Side-chain replacements in a minibinder for a LytR/AlgR family response regulator

The target is a LytR/AlgR family response regulator transcription factor from Alloscardovia omnicolens.

Target sequence: MRLALVDDDAEIRSLLRAYVQRYNTEYGTSISTYDFTRGSDLLHNYERGVFDVIFLDIEMPGINGMETATQIRRIDDAVALVFVTHLAQFAVQGYEVQASDYIIKPLSYFDFAMKITRILKTIEGENKYRSRHNYY

Starting binder sequence: EKILLLGINFEGLSPEEKKRYLAFKELNKELAPMYQAMNKALQEFYEKNKGKISIDEFLEIFDKAEKEYLRTARKMYEEFEKSQ

Co-folded model of the target and the binder:
């Protein structure tokens, strides 16, 4: 599983990376993380399916997270988008770009771990439905 | 009705959009603590009940709580927008 961390705040990216490492240890997963400091850096050479999950800060300089999500959805309608923000209003707005989830700062490992668990279960369930419809 | 949730590029917002953005930040002073309180309660519930309920059962409770939070947040933003 490939996870993009898009936030201009290095402390937030470092904390999220530490949460991924802890999650991998506790749940026996092998999630790989990829750091981006700006939405434009994520969008550069972006291709459908390159990431399974994108954690996207809304409050970034340059192209903001909502604009970044809109552009991603024009290329990739399957990737899980998780907004990470100080402002609850952007969690409400996420349905317009088919956001999968949201986290309101300050971050906690519990909130992160539950959100990732839910996303992984959703991805697994969709794969079974598409690949093995009525298979059992 | 114009969608008020724009990016955080405050300098690129129109005067009307800036006014709405600042007003929504004021509403967030209530909504953000509600989110944190919900997550704290869910964490306490999880820690108290792990071993008694499955992770799947907990995720259903977690999902219901988050859906209720999102529904409340949407209602509050919509009511606020009407008052503008």
């Amino acid at each position: 599983m490939r996870l993009a961390l898009v936030d201009d705040d290095a402390e937030i990216r470092s904390l999220l990376r530490a949460y991924v490492q802890r999650y991998n240890t506790e749940y026996g997963t092998s999630i790989s993380t990829y750091d981006f400091t700006r939405g434009s850096d994520l969008l550069h050479n972006y291709e459908r399916g390159v990431f399974d999950v994108i954690f996207l800060d809304i409050e970034m300089p340059g192209i903001n997270g909502m604009e970044t999500a809109t552009q991603i959805r024009r290329i990739d309608d399957a990737v899980a988008l998780v907004f990470v923000t100080h402002l609850a209003q952007f969690a409400v707005q996420g349905y317009e770009v088919q956001a999968s989830d949201y986290i309101i700062k300050p971050l906690s490992y519990f909130d992160f771990a539950m959100k990732i668990t839910r996303i992984l279960k959703t991805i697994e369930g969709e794969n079974k439905y598409r690949s093995r419809h009525n298979y059992y | 009705e114009k969608i008020l949730l724009l990016g955080i590029n405050f300098e690129g917002l129109s005067p009307e959009e800036k006014k709405r953005y600042l007003a929504f930040k004021e509403l967030n002073k209530e909504l953000a603590p509600m989110y944190q309180a919900m997550n704290k309660a869910l964490q306490e519930f999880y820690e108290k009940n792990k071993g008694k309920i499955s992770i799947d059962e907990f995720l259903e409770i977690f999902d219901k709580a988050e859906k209720e939070y999102l529904r409340t947040a949407r209602k509050m933003y919509e009511e606020f927008e009407k008052s503008q």

All structures and binding outcomes here are computed estimates, and none has been measured.

The first trial puts tyrosine in place of the binder's Leu5, a loop residue resting on target Phe90 and Gln93, and proline in place of Arg74, which meets target Val92 from the second helix. Applied to the starting design, the pair is predicted to disfavor binding strongly. Tyr5 only grazes Gln93, and the first helix loses contacts with target Leu87 and Ala88. Pro74 still reaches Val92 but, lacking a backbone NH, may distort its helix. The starting design remains the parent sequence.

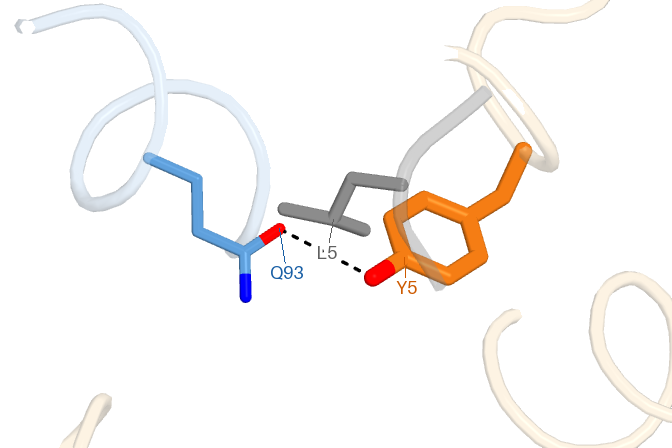
Tyrosine in place of Leu5 near target Gln93, with the old binder laid onto the new pose; in close-ups the old side chain is gray, the new one orange and target residues blue. Throughout, dashed lines are the polar contacts of just the one model drawn; the text goes by what most predictions agree on, which may be fewer bonds.

The second trial has alanine in place of Leu5 and glutamate in place of Tyr35, a first-helix residue that lies against target Tyr102 and Ile104 and hydrogen-bonds to Asp111 and Lys115. The computed outcome is negative for binding. The pose shifts, Ala5 holds no lasting contact, and Glu35 keeps Ile104 but brings negative charge near Asp111. Repulsion and lost packing probably both contribute.

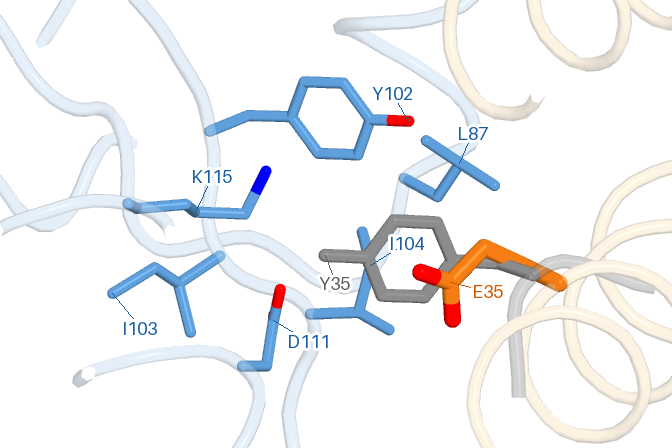
Glutamate in place of Tyr35, with target Tyr102, Ile104, Asp111 and Lys115.

Next come phenylalanine in place of Ala32 and histidine in place of Tyr69, which respectively brush and press against target Ile104. In this variant, the binder's predicted hold is weaker. Phe32 meets target Pro106 and His69 meets Leu87 in a shifted pose, while binder Asn28 loses its hydrogen bond to the target's His86 backbone. Added bulk at position 32 may be displacing the helices.

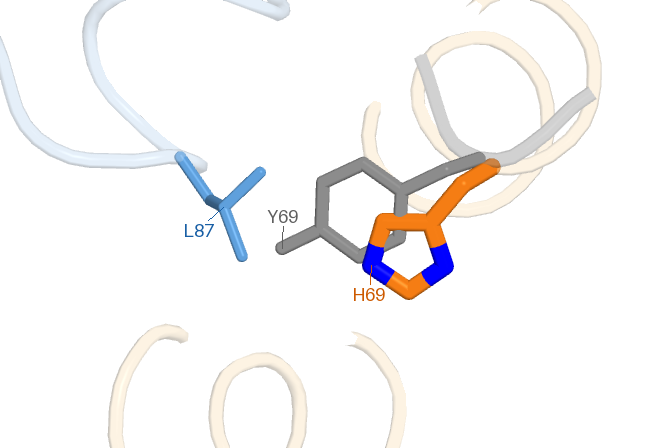
Histidine in place of Tyr69 beside target Leu87, with the old binder laid onto the new pose.

The fourth trial puts lysine in place of Ile8, a loop residue against target Ile58, Glu59 and Met60, and aspartate in place of Leu59, which leans on target Lys121. The model suggests that this hinders recognition. Lys8 finds no stable partner, while Asp59 forms a salt bridge with target Arg118. An exposed ion pair apparently cannot repay the lost nonpolar contact.

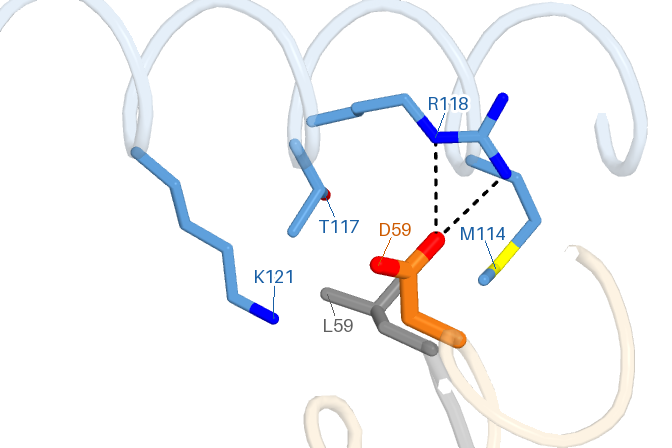
Aspartate in place of Leu59, with target Met114, Arg118 and Lys121.

The fifth trial has glutamate in place of Gln43, which touches target Phe110, and arginine in place of Tyr77, which covers target Ala88 and Gln89 and hydrogen-bonds to the latter's backbone. The prediction is a probable improvement. Glu43 keeps Phe110, and Arg77 lies along Gln89 and hydrogen-bonds to it. Binder Phe24, Leu27 and Glu66 gain contacts with target Phe90, Gln89 and Tyr102, respectively. Flexible arginine may let the helices settle better, though neither replacement is tested alone. Both enter the parent sequence.

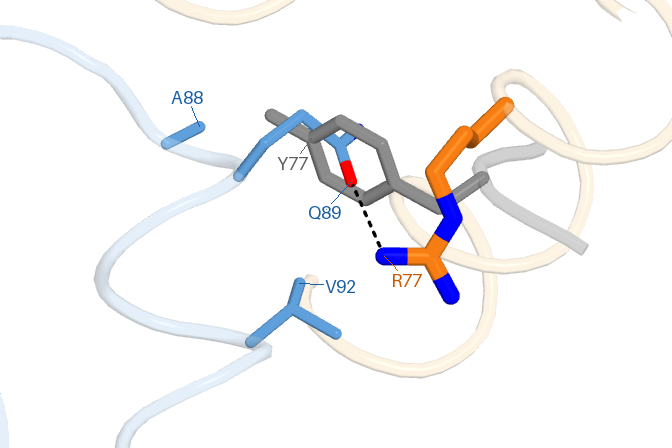
Arginine in place of Tyr77, with target Ala88, Gln89 and Val92.

The sixth trial puts leucine in place of Phe24, which spans target Gln89, Phe90 and Gln93 from the first helix, and serine in place of Lys52, a loop residue off the interface. This binder is expected to engage the target less tightly than the parent sequence does. Leu24 retains only Gln89, Ser52 stays clear, and binder Ala73 loses its backbone hydrogen bond to Gln89. The smaller side chain may leave a gap that nothing fills in this variant.

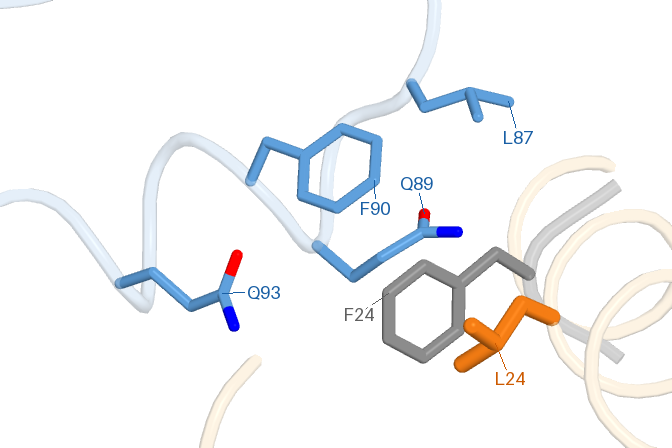
Leucine in place of Phe24, with target Gln89, Phe90 and Gln93.

Next are glutamine in place of Leu4, which has no regular target contact, and serine in place of Asp63, which forms a salt bridge with target Arg118. Applied to the parent sequence, they are predicted to be roughly binding-neutral. Gln4 remains free and Ser63 hydrogen-bonds to Arg118, so a neutral partner seems adequate here. Neither is carried forward.

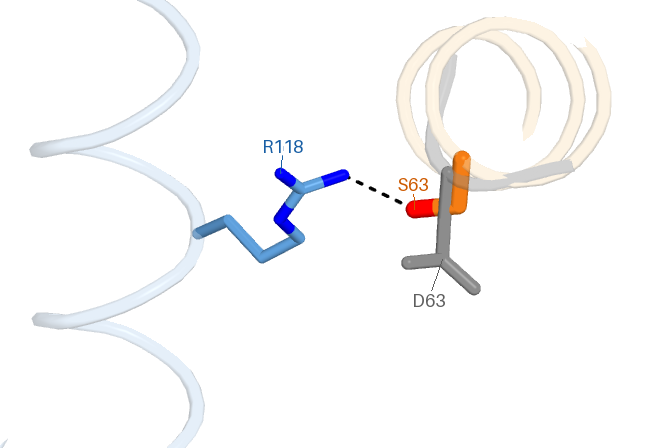
Serine in place of Asp63, with target Arg118.

The eighth trial has isoleucine in place of Tyr35, the hydrogen-bond partner of target Asp111 and Lys115, and tryptophan in place of Leu59, now nestled among target Met114, Arg118 and Lys121. The computed outcome is strongly negative for binding. No reliable pose emerges, so new contacts are unknown. Isoleucine lacks tyrosine's hydroxyl, and tryptophan may overfill its site.

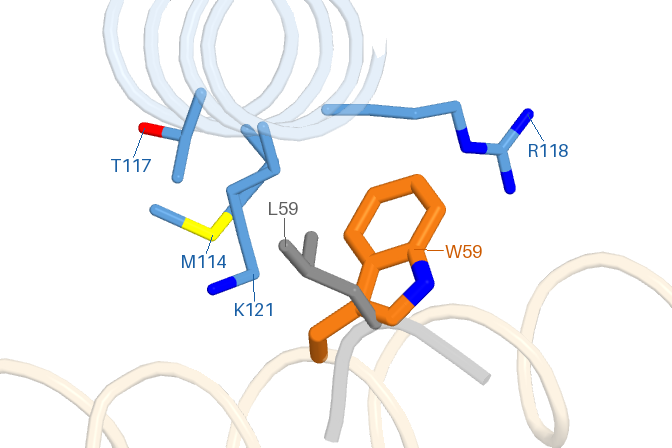
Tryptophan in place of Leu59, with target Met114, Arg118 and Lys121.

The ninth trial puts valine in place of Ile8, now just skimming target Met60 and Pro61, and leucine in place of Glu66. This second-helix glutamate touches target Tyr102 and pairs with Lys115, but sits near the like charges of Asp101 and Asp111. The variant's predicted hold is about unchanged. Val8 meets target Glu59, and Leu66 keeps the packing and backbone hydrogen bond to Tyr102. Relief from repulsion plausibly offsets the lost salt bridge. The parent sequence stays.

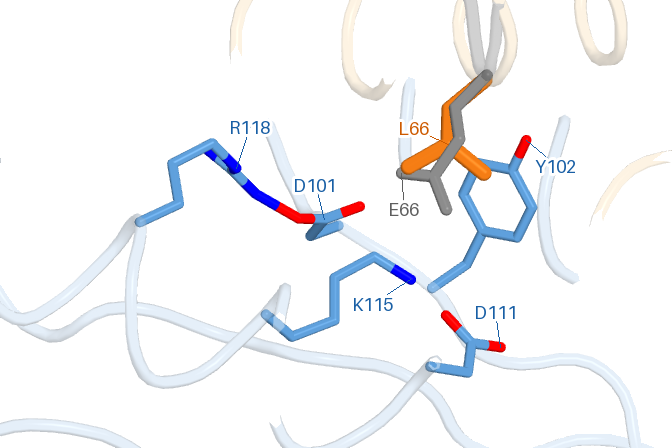
Leucine in place of Glu66, with target Asp101, Tyr102, Asp111 and Lys115.

The tenth trial has threonine in place of both Leu6, a loop residue grazing target Glu59, and Ala73, whose backbone hydrogen-bonds to target Gln89. The model suggests that this greatly hinders recognition. Thr6 only brushes target Asp8 and Asp57, Thr73 loses the hydrogen bond, and binder Tyr21 and Lys25 leave target Leu87. A branched side chain may fit poorly where the second helix approaches the target so closely.

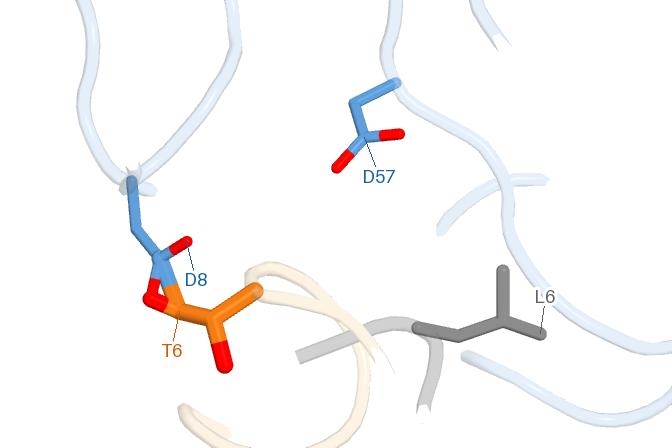
Threonine in place of Leu6 near target Asp8 and Asp57, with the old binder laid onto the new pose.

Next come phenylalanine in place of Leu5, which has no lasting contact in this parent sequence, and lysine in place of Phe24, which covers target Gln89, Phe90 and Gln93. The prediction is a probable impairment. Phe5 finds no partner, and Lys24 holds only Gln89, through packing and a backbone hydrogen bond. A charged chain is probably a poor substitute beside the ring of Phe90.

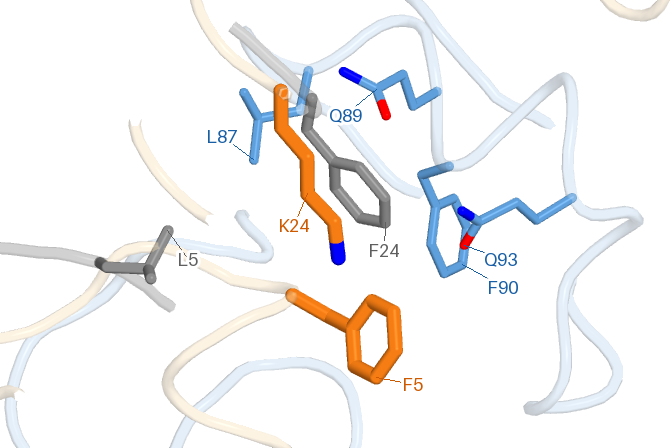
Lysine in place of Phe24 and phenylalanine in place of Leu5, with target Gln89, Phe90 and Gln93.

The twelfth trial puts valine in place of Lys25 and methionine in place of Asn28. Both original residues touch target Leu87, and Asn28 also hydrogen-bonds to the backbone of His86 and Ala88. This binder is expected to engage the target far less tightly than the parent sequence does. The pose moves, and neither new residue keeps a contact. Methionine cannot reproduce the amide's hydrogen bonds, which likely fix the helix's position.

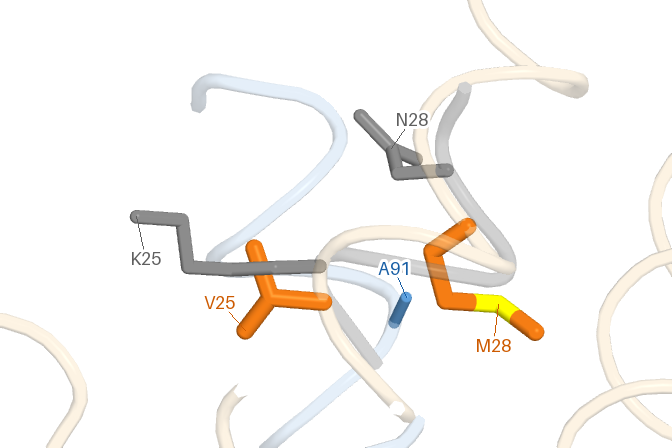
Methionine in place of Asn28 and valine in place of Lys25, with target Ala91 and the old binder laid onto the new pose.

The thirteenth trial has tyrosine in place of both Asn28, bonded to the target backbone around Leu87, and Glu43, beside target Phe110. The pair is predicted to disfavor binding strongly. The complex has no dependable pose; a large ring may simply not fit where the short amide sits.

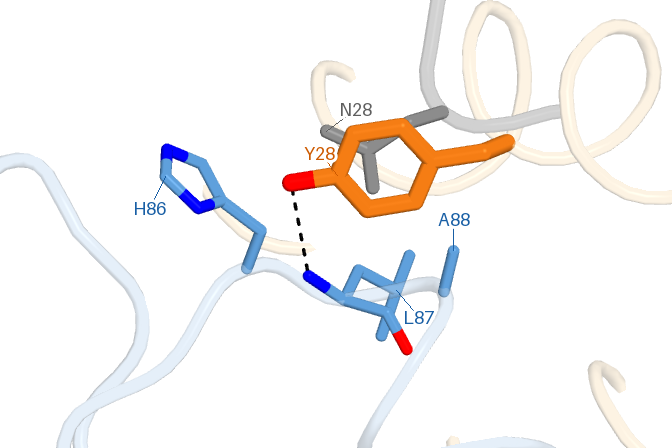
Tyrosine in place of Asn28, with target His86, Leu87 and Ala88.

The fourteenth trial combines glutamine in place of Phe24, the neighbor of target Gln89, Phe90 and Gln93, with leucine in place of Glu66, the partner of target Tyr102 and Lys115. The computed outcome is negative for binding. Gln24 keeps only Gln89, with a backbone hydrogen bond, and Leu66 merely skims target Asp101. Since Leu66 was tolerated earlier, the polar residue at position 24 is the likelier cause.

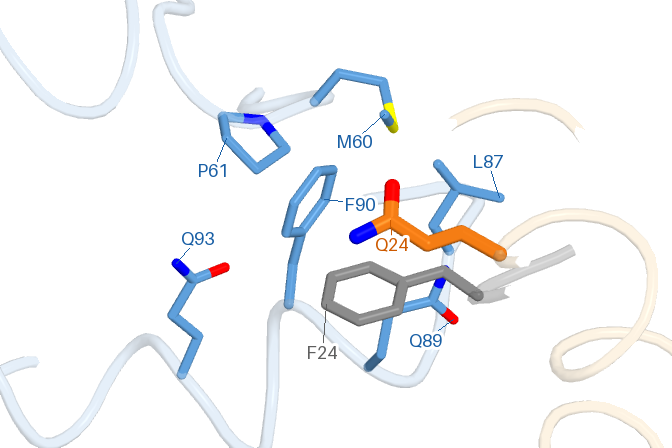
Glutamine in place of Phe24, with target Leu87, Gln89, Phe90 and Gln93.

Next are tyrosine in place of Asn28, which bonds to target His86 and Ala88, and tryptophan in place of Ile55, which rests on target Lys121. The variant's predicted hold is much weaker, and again no pose can be trusted. Tyr28 gives this result with different companions, which points to position 28 without clearing the tryptophan.

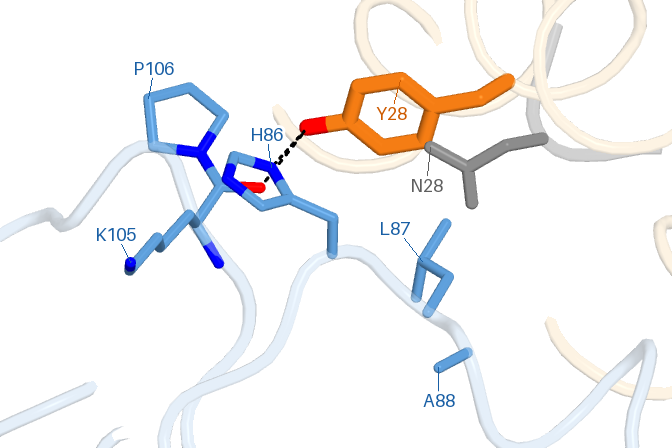
Tyrosine in place of Asn28, with target His86, Leu87, Ala88 and Pro106.

The sixteenth trial puts methionine in place of Leu6, which grazes target Glu59, and asparagine in place of Gln36, which touches target Pro106 and hydrogen-bonds to the Ile104 backbone. The model suggests that this hinders recognition. Met6 behaves much like leucine, but Asn36 loses the hydrogen bond and hardly reaches Pro106. One methylene shorter, its amide probably falls short.

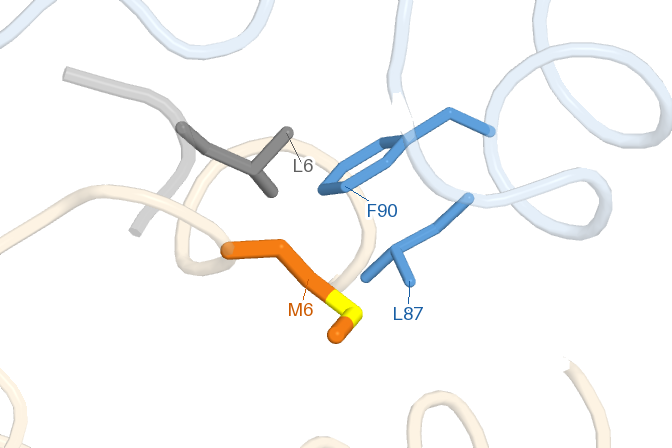
Methionine in place of Leu6, with target Leu87 and Phe90 and the old binder laid onto the new pose.

The seventeenth trial has glutamate in place of Tyr35 and tyrosine in place of Gln36, neighbors that together hold target Tyr102, Ile104, Pro106, Asp111 and Lys115. The prediction is a probable impairment, and a large one. No credible pose results. Charge near Asp111 may compound the loss of the amide that bonds to Ile104.

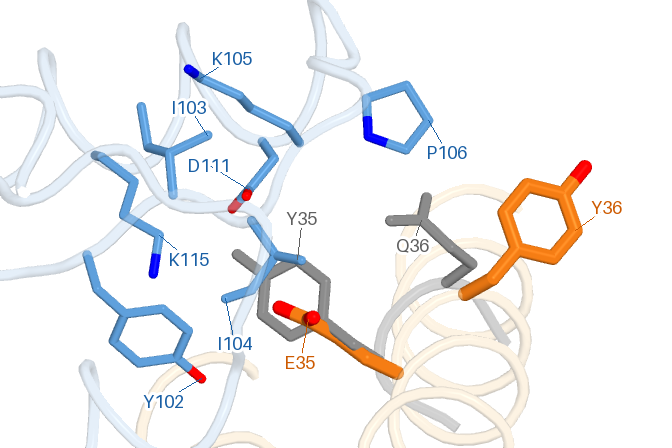
Glutamate in place of Tyr35 and tyrosine in place of Gln36, with target Ile104, Pro106, Asp111 and Lys115.

The eighteenth trial puts leucine in place of Phe24, which lies on target Gln89, Phe90 and Gln93, and valine in place of Leu31, which touches target Ala88. This binder is expected to engage the target more tightly than the parent sequence does. Val31 keeps Ala88, and Leu24 only brushes target Leu87 and Gln89. The gain appears elsewhere: binder Ile3 settles on target Met66 and makes backbone hydrogen bonds to Asn64 and Glu67. The smaller side chains may make room for the N-terminal loop, although Leu24 brought no predicted benefit alongside Ser52, so the credit belongs to the pair. Both enter the parent sequence.

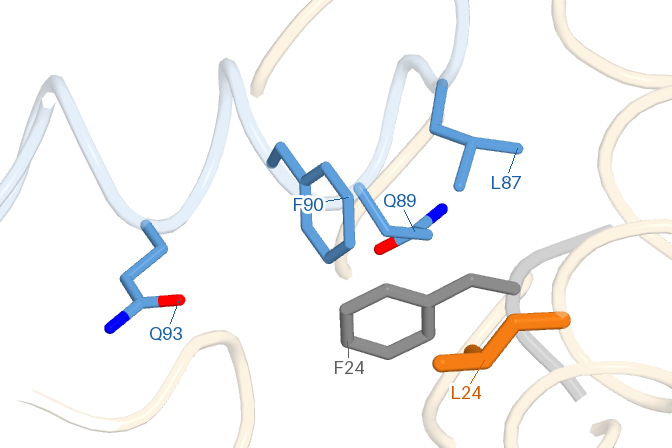
Leucine in place of Phe24, with target Leu87, Gln89, Phe90 and Gln93.

The nineteenth trial has aspartate in place of Gly7, a loop residue without a target partner, and serine in place of Asp63, which rests against target Arg118. The pair is predicted to disfavor binding. Ser63 again hydrogen-bonds to Arg118 and Asp7 stays free, but binder Ile3 loses its hold on target Asn64, Met66 and Glu67. As Ser63 was tolerated before, the loop may need glycine's flexibility to dock.

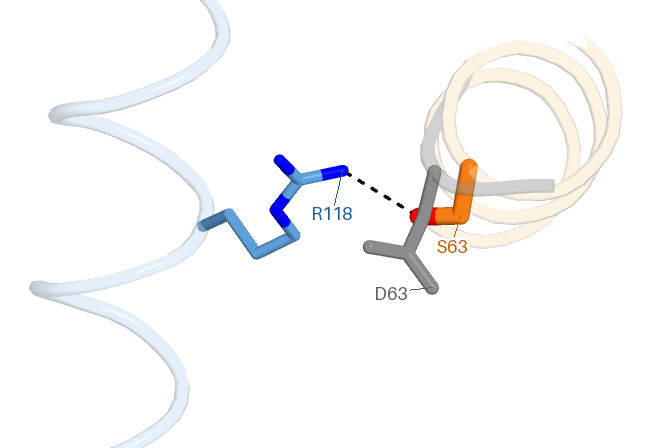
Serine in place of Asp63, with target Arg118.

The best design overall comes from the eighteenth trial and carries Leu24, Val31, Glu43 and Arg77. It has a confidently modelled interface and is predicted to bind far better than the starting design.

Final binder sequence: EKILLLGINFEGLSPEEKKRYLALKELNKEVAPMYQAMNKALEEFYEKNKGKISIDEFLEIFDKAEKEYLRTARKMREEFEKSQ

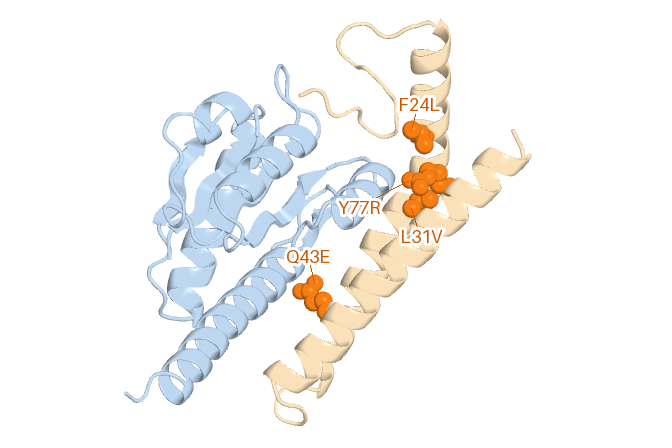
The final complex, with the target pale blue, the binder pale orange and side chains that differ from the start as orange spheres.

Because replacements came in pairs, single-position preferences are inferences. The predictions most clearly favor keeping the binder's first-helix polar anchors: a compact amide at 28 for the backbone of target His86 and Ala88, tyrosine at 35 to cover Tyr102 and Ile104 while bonding to Asp111 and Lys115, and glutamine's reach at 36 for the Ile104 backbone. On the second helix, they favor leucine at 59 among target Met114, Arg118 and Lys121, tyrosine at 69 against Tyr102 and Ile104, and alanine at 73 and arginine at 77 beside Gln89. Binder Tyr46, Phe58 and Phe62, never varied, cover the patch formed by target Phe110 and Met114.

The predictions also favor modest nonpolar side chains at binder positions 24 and 31 together, with an N-terminal loop that keeps Gly7 and lays Ile3, Leu5 and Leu6 across target Met66 and Phe90. Charge seems dispensable at binder positions 63 and 66. The choices to avoid are bulk at 28, 32 or 59, acidic residues at 35 or 59, polar residues at 24, a shortened amide at 36, and threonine at 73 or proline at 74 within the second helix.